The target is an N-acetyltransferase from Saccharibacillus.

Target sequence: MANIEQQEQSFVMTEDGKEVGKVTYMPREDGVWMIDHTFVAESMRGQHAGEKLVGKVVEAARENGVKIDPVCPFAAALFERKEEYNDVWQRD

Starting minibinder sequence: HSRAARQIFKLASNVFAAAFEDGDVRAARKYYKKAKKKFRRAVRRGAPLTRKDIRATRKLLRASKRYVKLGDPATLDRAFTELLAVMRE

Predicted structure:
């Protein structure tokens, strides 16, 4: 059973006590959150693990009234595909 | 960046996701073909693509081809990362 927990500037996905995914973010000087790293274990491929992790960052950003700069390749590709994230997408 | 460049990048993003999120070669092949067709049409019609757009897109298409034909994603991550860097300029 995979569970996602928020940590300091990250969300970590665990399955059976083992870390199987992680997304990290950090505030820029202007307060925008940069998603700078996304990791998903190969065992989680095809289960939308990375999408779920990035989705947690989007949810947290909305709750805090901040925008996101998806710097890492995985997050960038996801934001490009998902129009529902446009409300928090900081492109500049 | 021009509309053509952004449309091609969106298709490239779908290739990347198919390969690394889904592990779905069939989906990657579909998006690869669409990206290649859009790119060739844009070049033929003189769309406003920079030299960097063209070079990075060709690398992405070559890397995508290796994945869809050989199952070898070794260069796709780097090629997409380079294209992303160009699109962020």
């Amino acid at each position: 059973m995979a569970n996602i927990e928020q940590q300091e500037q990250s969300f970590v996905m665990t399955e059976d006590g083992k870390e199987v995914g992680k997304v990290t973010y950090m505030p820029r000087e202007d307060g925008v959150w940069m998603i700078d790293h996304t990791f998903v274990a190969e065992s989680m491929r095809g289960q939308h693990a990375g999408e779920k992790l990035v989705g947690k960052v989007v949810e947290a950003a909305r709750e805090n009234g901040v925008k996101i700069d998806p710097v890492c390749p995985f997050a960038a590709a996801l934001f490009e595909r998902k129009e529902e994230y446009n409300d928090v997408w900081q492109r500049d | 960046h021009s509309r053509a460049a952004r449309q091609i990048f969106k298709l490239a993003s779908n290739v990347f996701a198919a390969a690394f999120e889904d592990g779905d070669v069939r989906a990657a092949r579909k998006y690869y073909k669409k990206a290649k067709k859009k790119f060739r049409r844009a070049v033929r019609r003189g769309a406003p693509l920079t030299r960097k757009d063209i070079r990075a897109t060709r690398k992405l298409l070559r890397a995508s081809k290796r994945y869809v034909k050989l199952g070898d994603p070794a260069t796709l991550d780097r090629a997409f990362t380079e294209l992303l860097a160009v699109m962020r300029e």

Every structure and every effect on binding described here comes from a prediction model's assessment of the interface, and none was measured.

The first mutant, L84A in binder helix 4, is a far poorer predicted binder than the starting sequence. The leucine rests against target P73 and A76, and with alanine in its place the model cannot position the binder reliably. A methyl group is probably too small to cover this nonpolar patch.

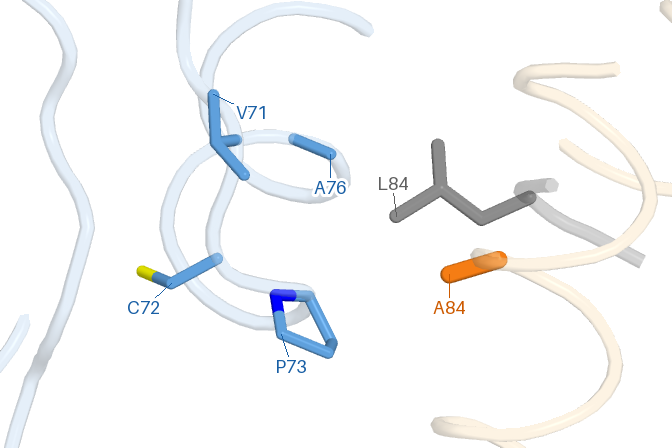
L84A beside target V71, C72, P73 and A76, with the old side chain in gray, the new one in orange and target residues in blue. In every panel, a dashed line is a polar contact in that particular model; the text follows the consensus of the predictions, so the two can differ.

Mutating the binder's own proline in helix 4, P73E, has a large positive predicted effect. The proline makes no lasting contact, whereas glutamate forms a salt bridge with target R45, which appears to outweigh the nearby negative charge of target E42. This mutant becomes the parent sequence, on which further mutations are made and judged.

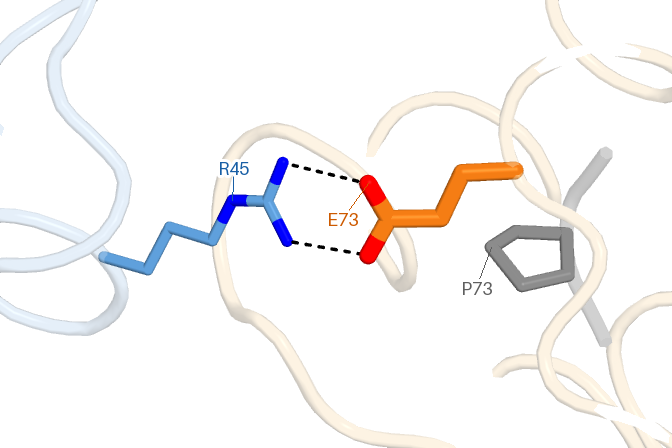
Binder P73E, shown with target R45.

With E21Y in helix 1, predicted binding is reduced. Both residues make a backbone hydrogen bond with target G46 and touch target F74. Tyrosine adds contacts with target G50 and L78, and trades the glutamate's hydrogen bond to the target E51 backbone for one to the F74 backbone. The original polar contact may be worth more than the added packing, and E21 stays.

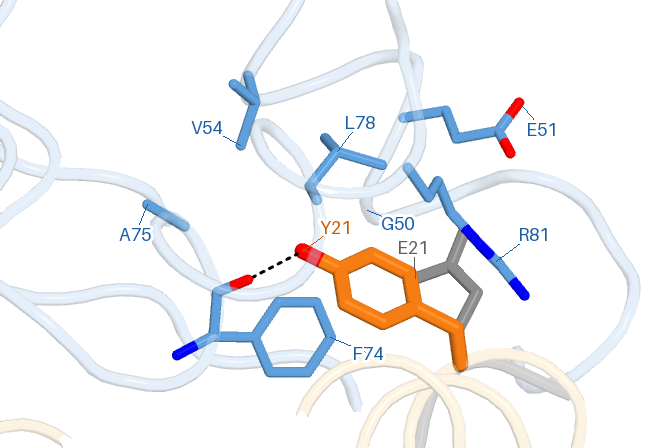
E21Y among target G50, E51, F74 and L78.

R88Y, near the end of helix 4, greatly reduces predicted binding. Arginine forms a salt bridge with target D69 and lies against target V71, while the mutant has no dependable bound arrangement. A neutral ring cannot replace the charge pair, which is the likely cost.

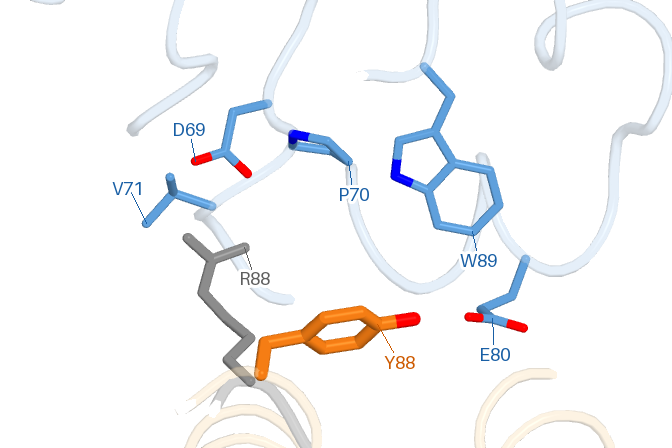
R88Y overlaid on the parent's pose, near target D69, P70 and V71.

The predicted effect of E73T is strongly negative. The glutamate's salt bridge with target R45 gives way to a glancing contact from the short, uncharged threonine. This suggests that the earlier gain came from the charge pair, and that simply removing proline from the helix is not enough.

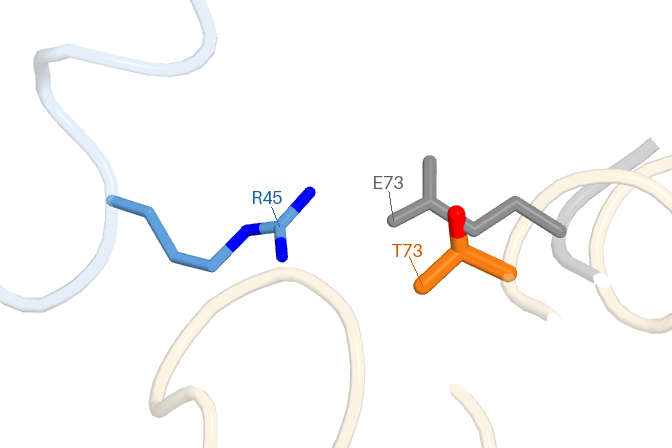
E73T, shown with target R45.

F80R in helix 4 gives a much poorer predicted binder. Phenylalanine sits against target P73 and A77, and after the mutation the model finds no convincing complex. These nonpolar target residues offer a charged group no partner, so arginine probably suits them badly.

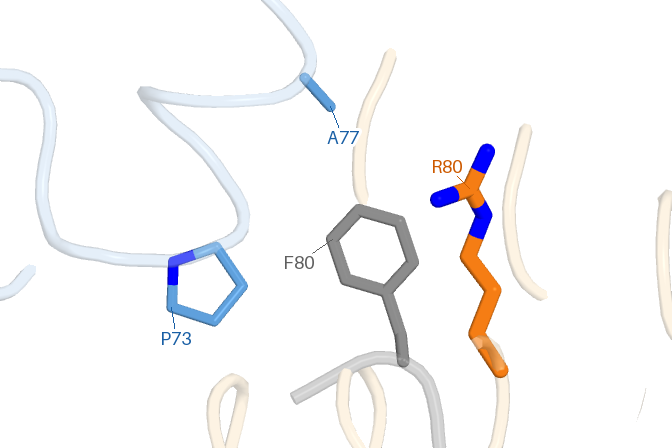
F80R next to target P73 and A77.

In helix 1, F20Q sharply reduces predicted binding. The phenylalanine only grazes target R45 and F74, and the mutant even gains a backbone hydrogen bond to R45. However, binder F16 loses its contact with target F74, and binder E21 its hydrogen bond to the target E51 backbone. A ring that makes little contact itself may still hold its neighbors in place.

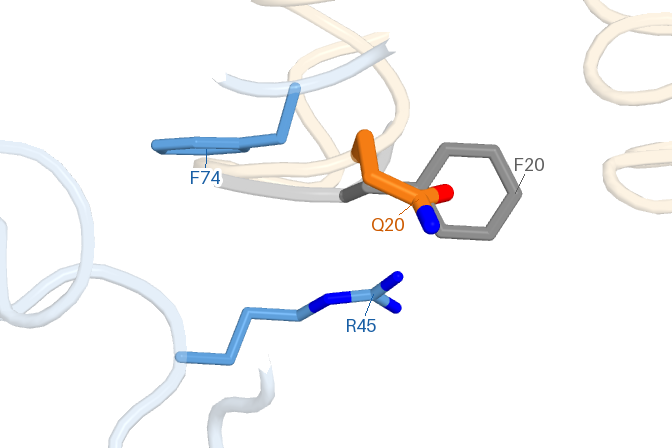
F20Q with target R45 and F74.

The helix 1 mutant F9E is a far poorer predicted binder. The ring normally lies against target E80, and the mutant cannot be placed with confidence. Glutamate removes a broad packing surface and would put two negative charges side by side, and either could be responsible.

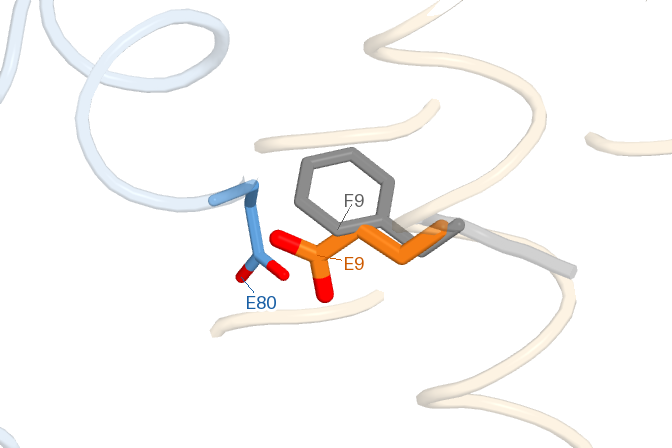
F9E overlaid on the parent's pose, beside target E80.

For A17R, also in helix 1, the predicted effect is large and negative. Alanine touches target R81. Arginine keeps that contact but brings its own positive charge close, and binder F16 loses contact with target A77. Repulsion between the arginines is a plausible cause, so the result need not mean that the site lacks room.

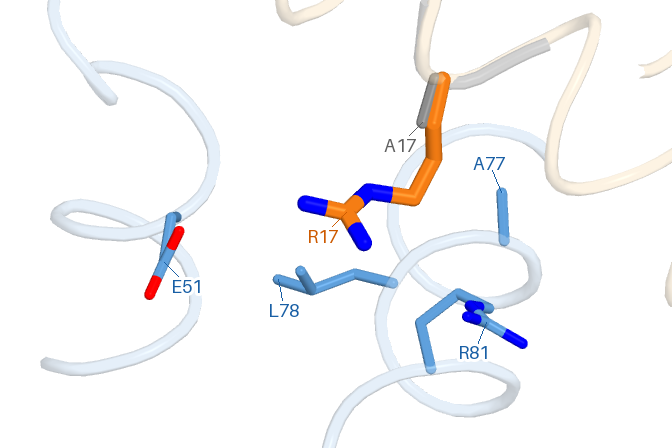
A17R among target E51, A77, L78 and R81.

With F20D, predicted binding is greatly reduced. As with glutamine, the ring's light contacts give way to a backbone hydrogen bond with target R45, while binder F16 parts from target F74 and binder E21 from the target E51 backbone. The same losses with two polar residues point to the missing ring as the cause.

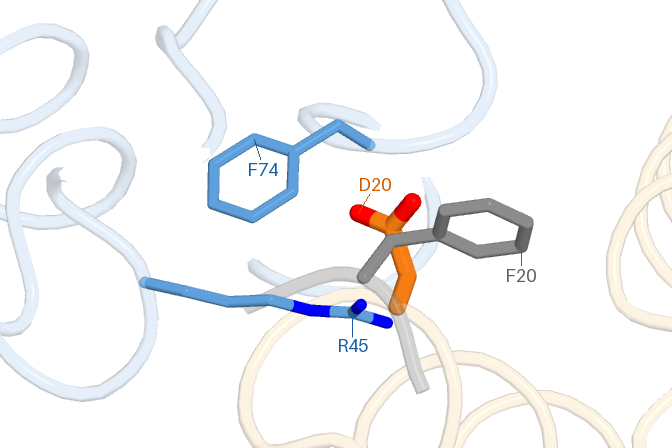
F20D with target R45 and F74.

F16M in helix 1 yields a much poorer predicted binder. The phenylalanine lies across target P73, F74 and A77, but with methionine the model settles on no reliable placement for the binder. Methionine is also hydrophobic, so this patch probably calls for the flat, rigid shape of the ring as well as a nonpolar surface.

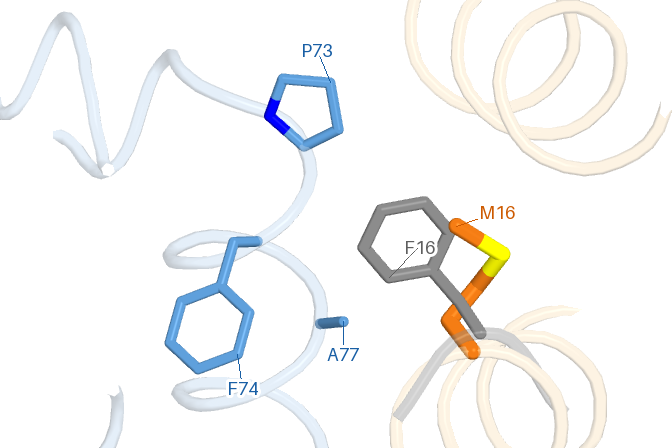
F16M among target P73, F74 and A77.

Back in helix 4, L84H improves predicted binding. Histidine keeps the leucine's contacts with target P73 and A76 and also reaches target V71. Helix 1 contacts change too: binder E21 gains target H48 and G50, while binder N14 and A17 ease away from target R81, and binder F16 from target P73. Taken with L84A, this suggests that the position needs enough bulk to span the patch. L84H joins P73E in the parent sequence.

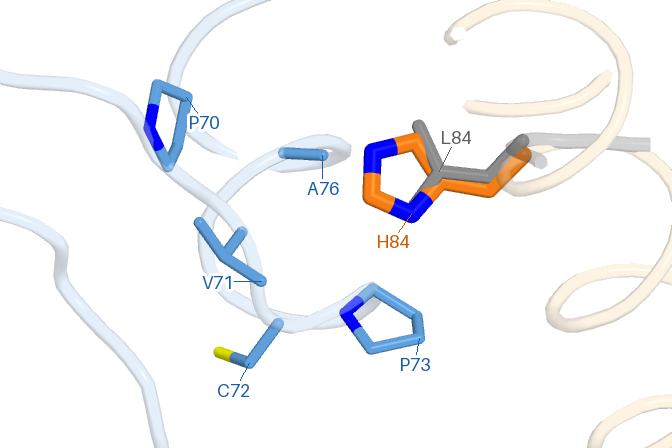
L84H beside target V71, P73 and A76.

D22N in helix 1 has a strongly negative predicted effect. In the parent sequence, aspartate forms a salt bridge with target R81 and a backbone-to-backbone hydrogen bond with target G46. Asparagine makes neither and merely brushes target R45 and G46, and binder E21 loses its contact with target H48. Since the two side chains are nearly the same shape, the charge probably secures this end of the helix.

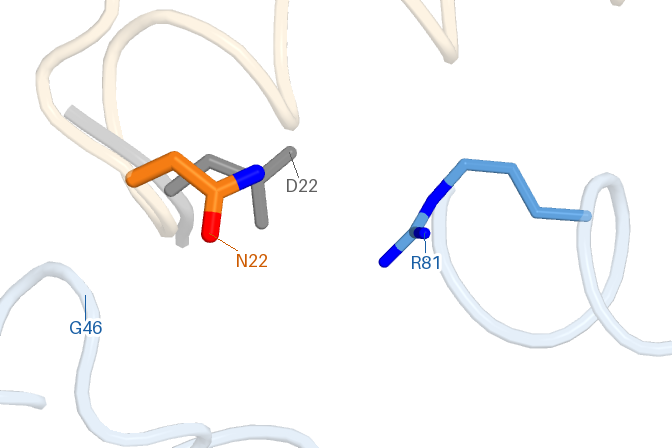
D22N with target G46 and R81.

The A17L mutant is a better predicted binder. Alanine by now hardly reaches target R81, whereas leucine nestles among target F74, A77, L78 and R81, and binder N14 gains a hydrogen bond to R81. Leucine seems to fill a largely nonpolar hollow without the charge conflict that arginine brought. A17L is carried into the parent sequence.

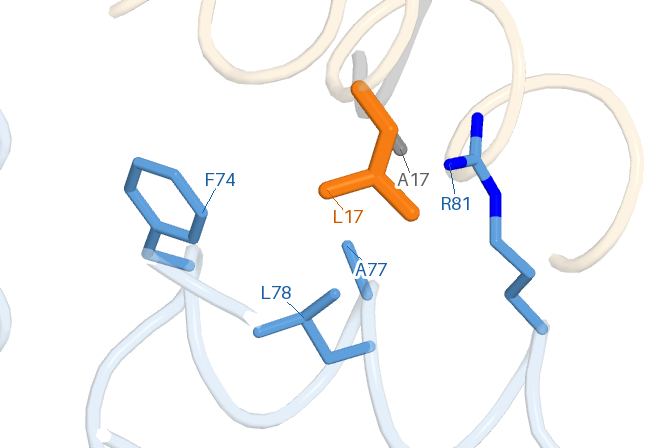
A17L among target F74, A77, L78 and R81.

N14V, one turn earlier in helix 1, leaves predicted binding about unchanged. The asparagine's hydrogen bond to target R81 disappears, and valine makes no consistent contact. That bond apparently adds little, perhaps because binder L17 and D22 already engage the same arginine. The parent sequence keeps N14.

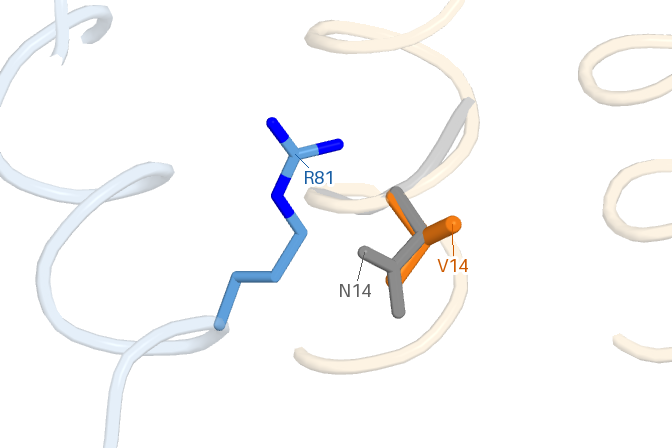
N14V, shown with target R81.

The predicted effect of K10H in helix 1 is essentially neutral. Lysine only skims target E80 and E83, while histidine hydrogen bonds to both the side chain and the backbone of E80. New hydrogen bonds often just replace those made with water, which may explain the lack of gain. The mutation is not kept.

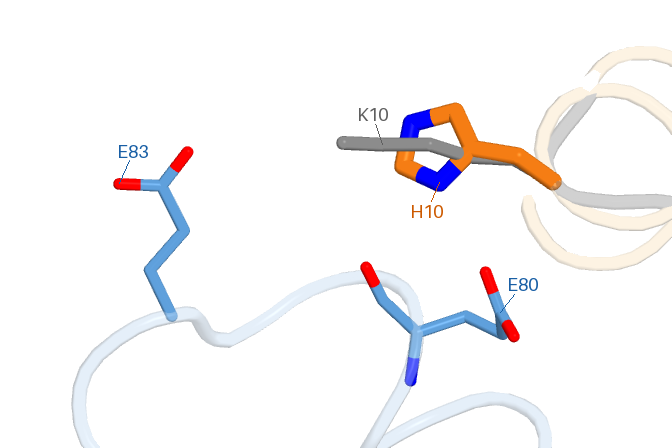
K10H near target E80 and E83.

With F20Y, predicted binding stays much the same. Tyrosine makes the same faint contacts as phenylalanine with target V40, R45 and F74. Set against glutamine and aspartate, this supports the idea that the aromatic ring is what counts. F20 remains in the parent sequence.

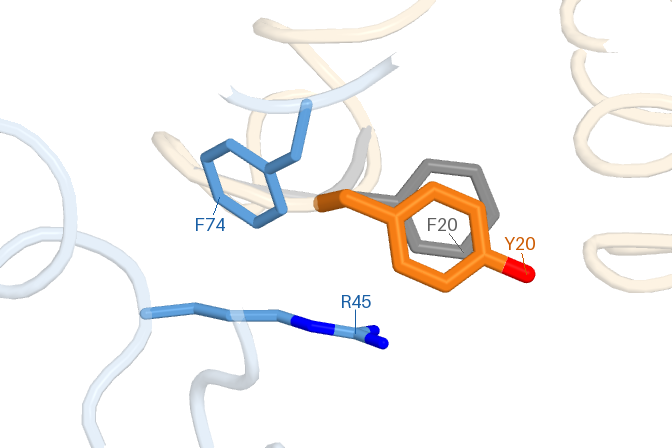
F20Y with target R45 and F74.

E21W makes a far poorer predicted binder. Tryptophan keeps the backbone bond with target G46 and reaches target T38, V40 and L78, but gives up the contact with target H48 and the hydrogen bonds to the target G50 and E51 backbone. Binder L17 also loses target F74, and binder T81 loses target P73. As with tyrosine, extra packing seems not to repay the lost polar bonds, and the larger ring may push other contacts apart.

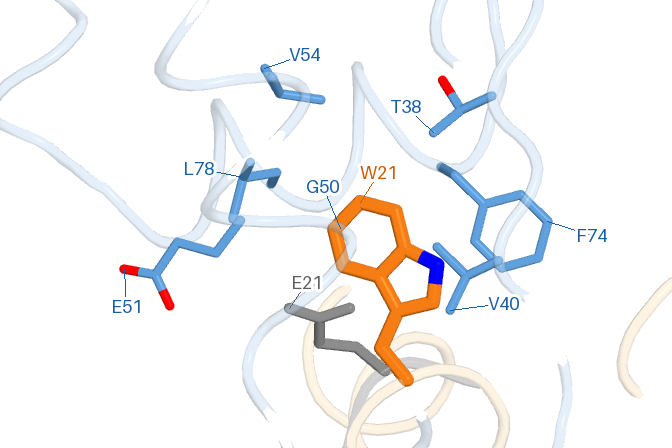
E21W among target T38, V40, G50, E51, F74 and L78.

The best design of the series carries A17L, P73E and L84H. It is a far better predicted binder than the start, and its interface is modelled with confidence.

Final sequence: HSRAARQIFKLASNVFLAAFEDGDVRAARKYYKKAKKKFRRAVRRGAPLTRKDIRATRKLLRASKRYVKLGDEATLDRAFTELHAVMRE

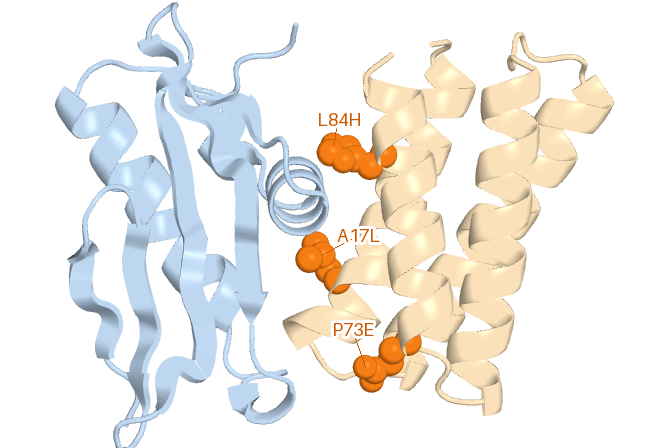
The final complex, with the target in pale blue, the binder in pale orange and the side chains that differ from the start as orange spheres.

Against this target, the predictions favor a binder that covers the mostly nonpolar surface of V71, P73, F74, A76, A77 and L78. On the binder, that means phenylalanine at 16 and 80, a medium-sized hydrophobic residue such as leucine at 17, and a substantial side chain at 84, where histidine does best of those tried. Aromatic rings are also favored at binder 9, against target E80, and at binder 20, where phenylalanine and tyrosine serve about equally.

Around this core, the predictions favor salt bridges from binder D22, E73 and R88 to target R81, R45 and D69 respectively, and a glutamate at binder 21 to hydrogen bond with the target backbone at G50 and E51. Binder positions 10 and 14 tolerate the mutations tried. The changes to avoid are removing those charge pairs, placing a charge on the nonpolar patch or an arginine at 17, shrinking the side chain at 84, giving up the aromatic rings, and exchanging E21 for a bulky aromatic residue.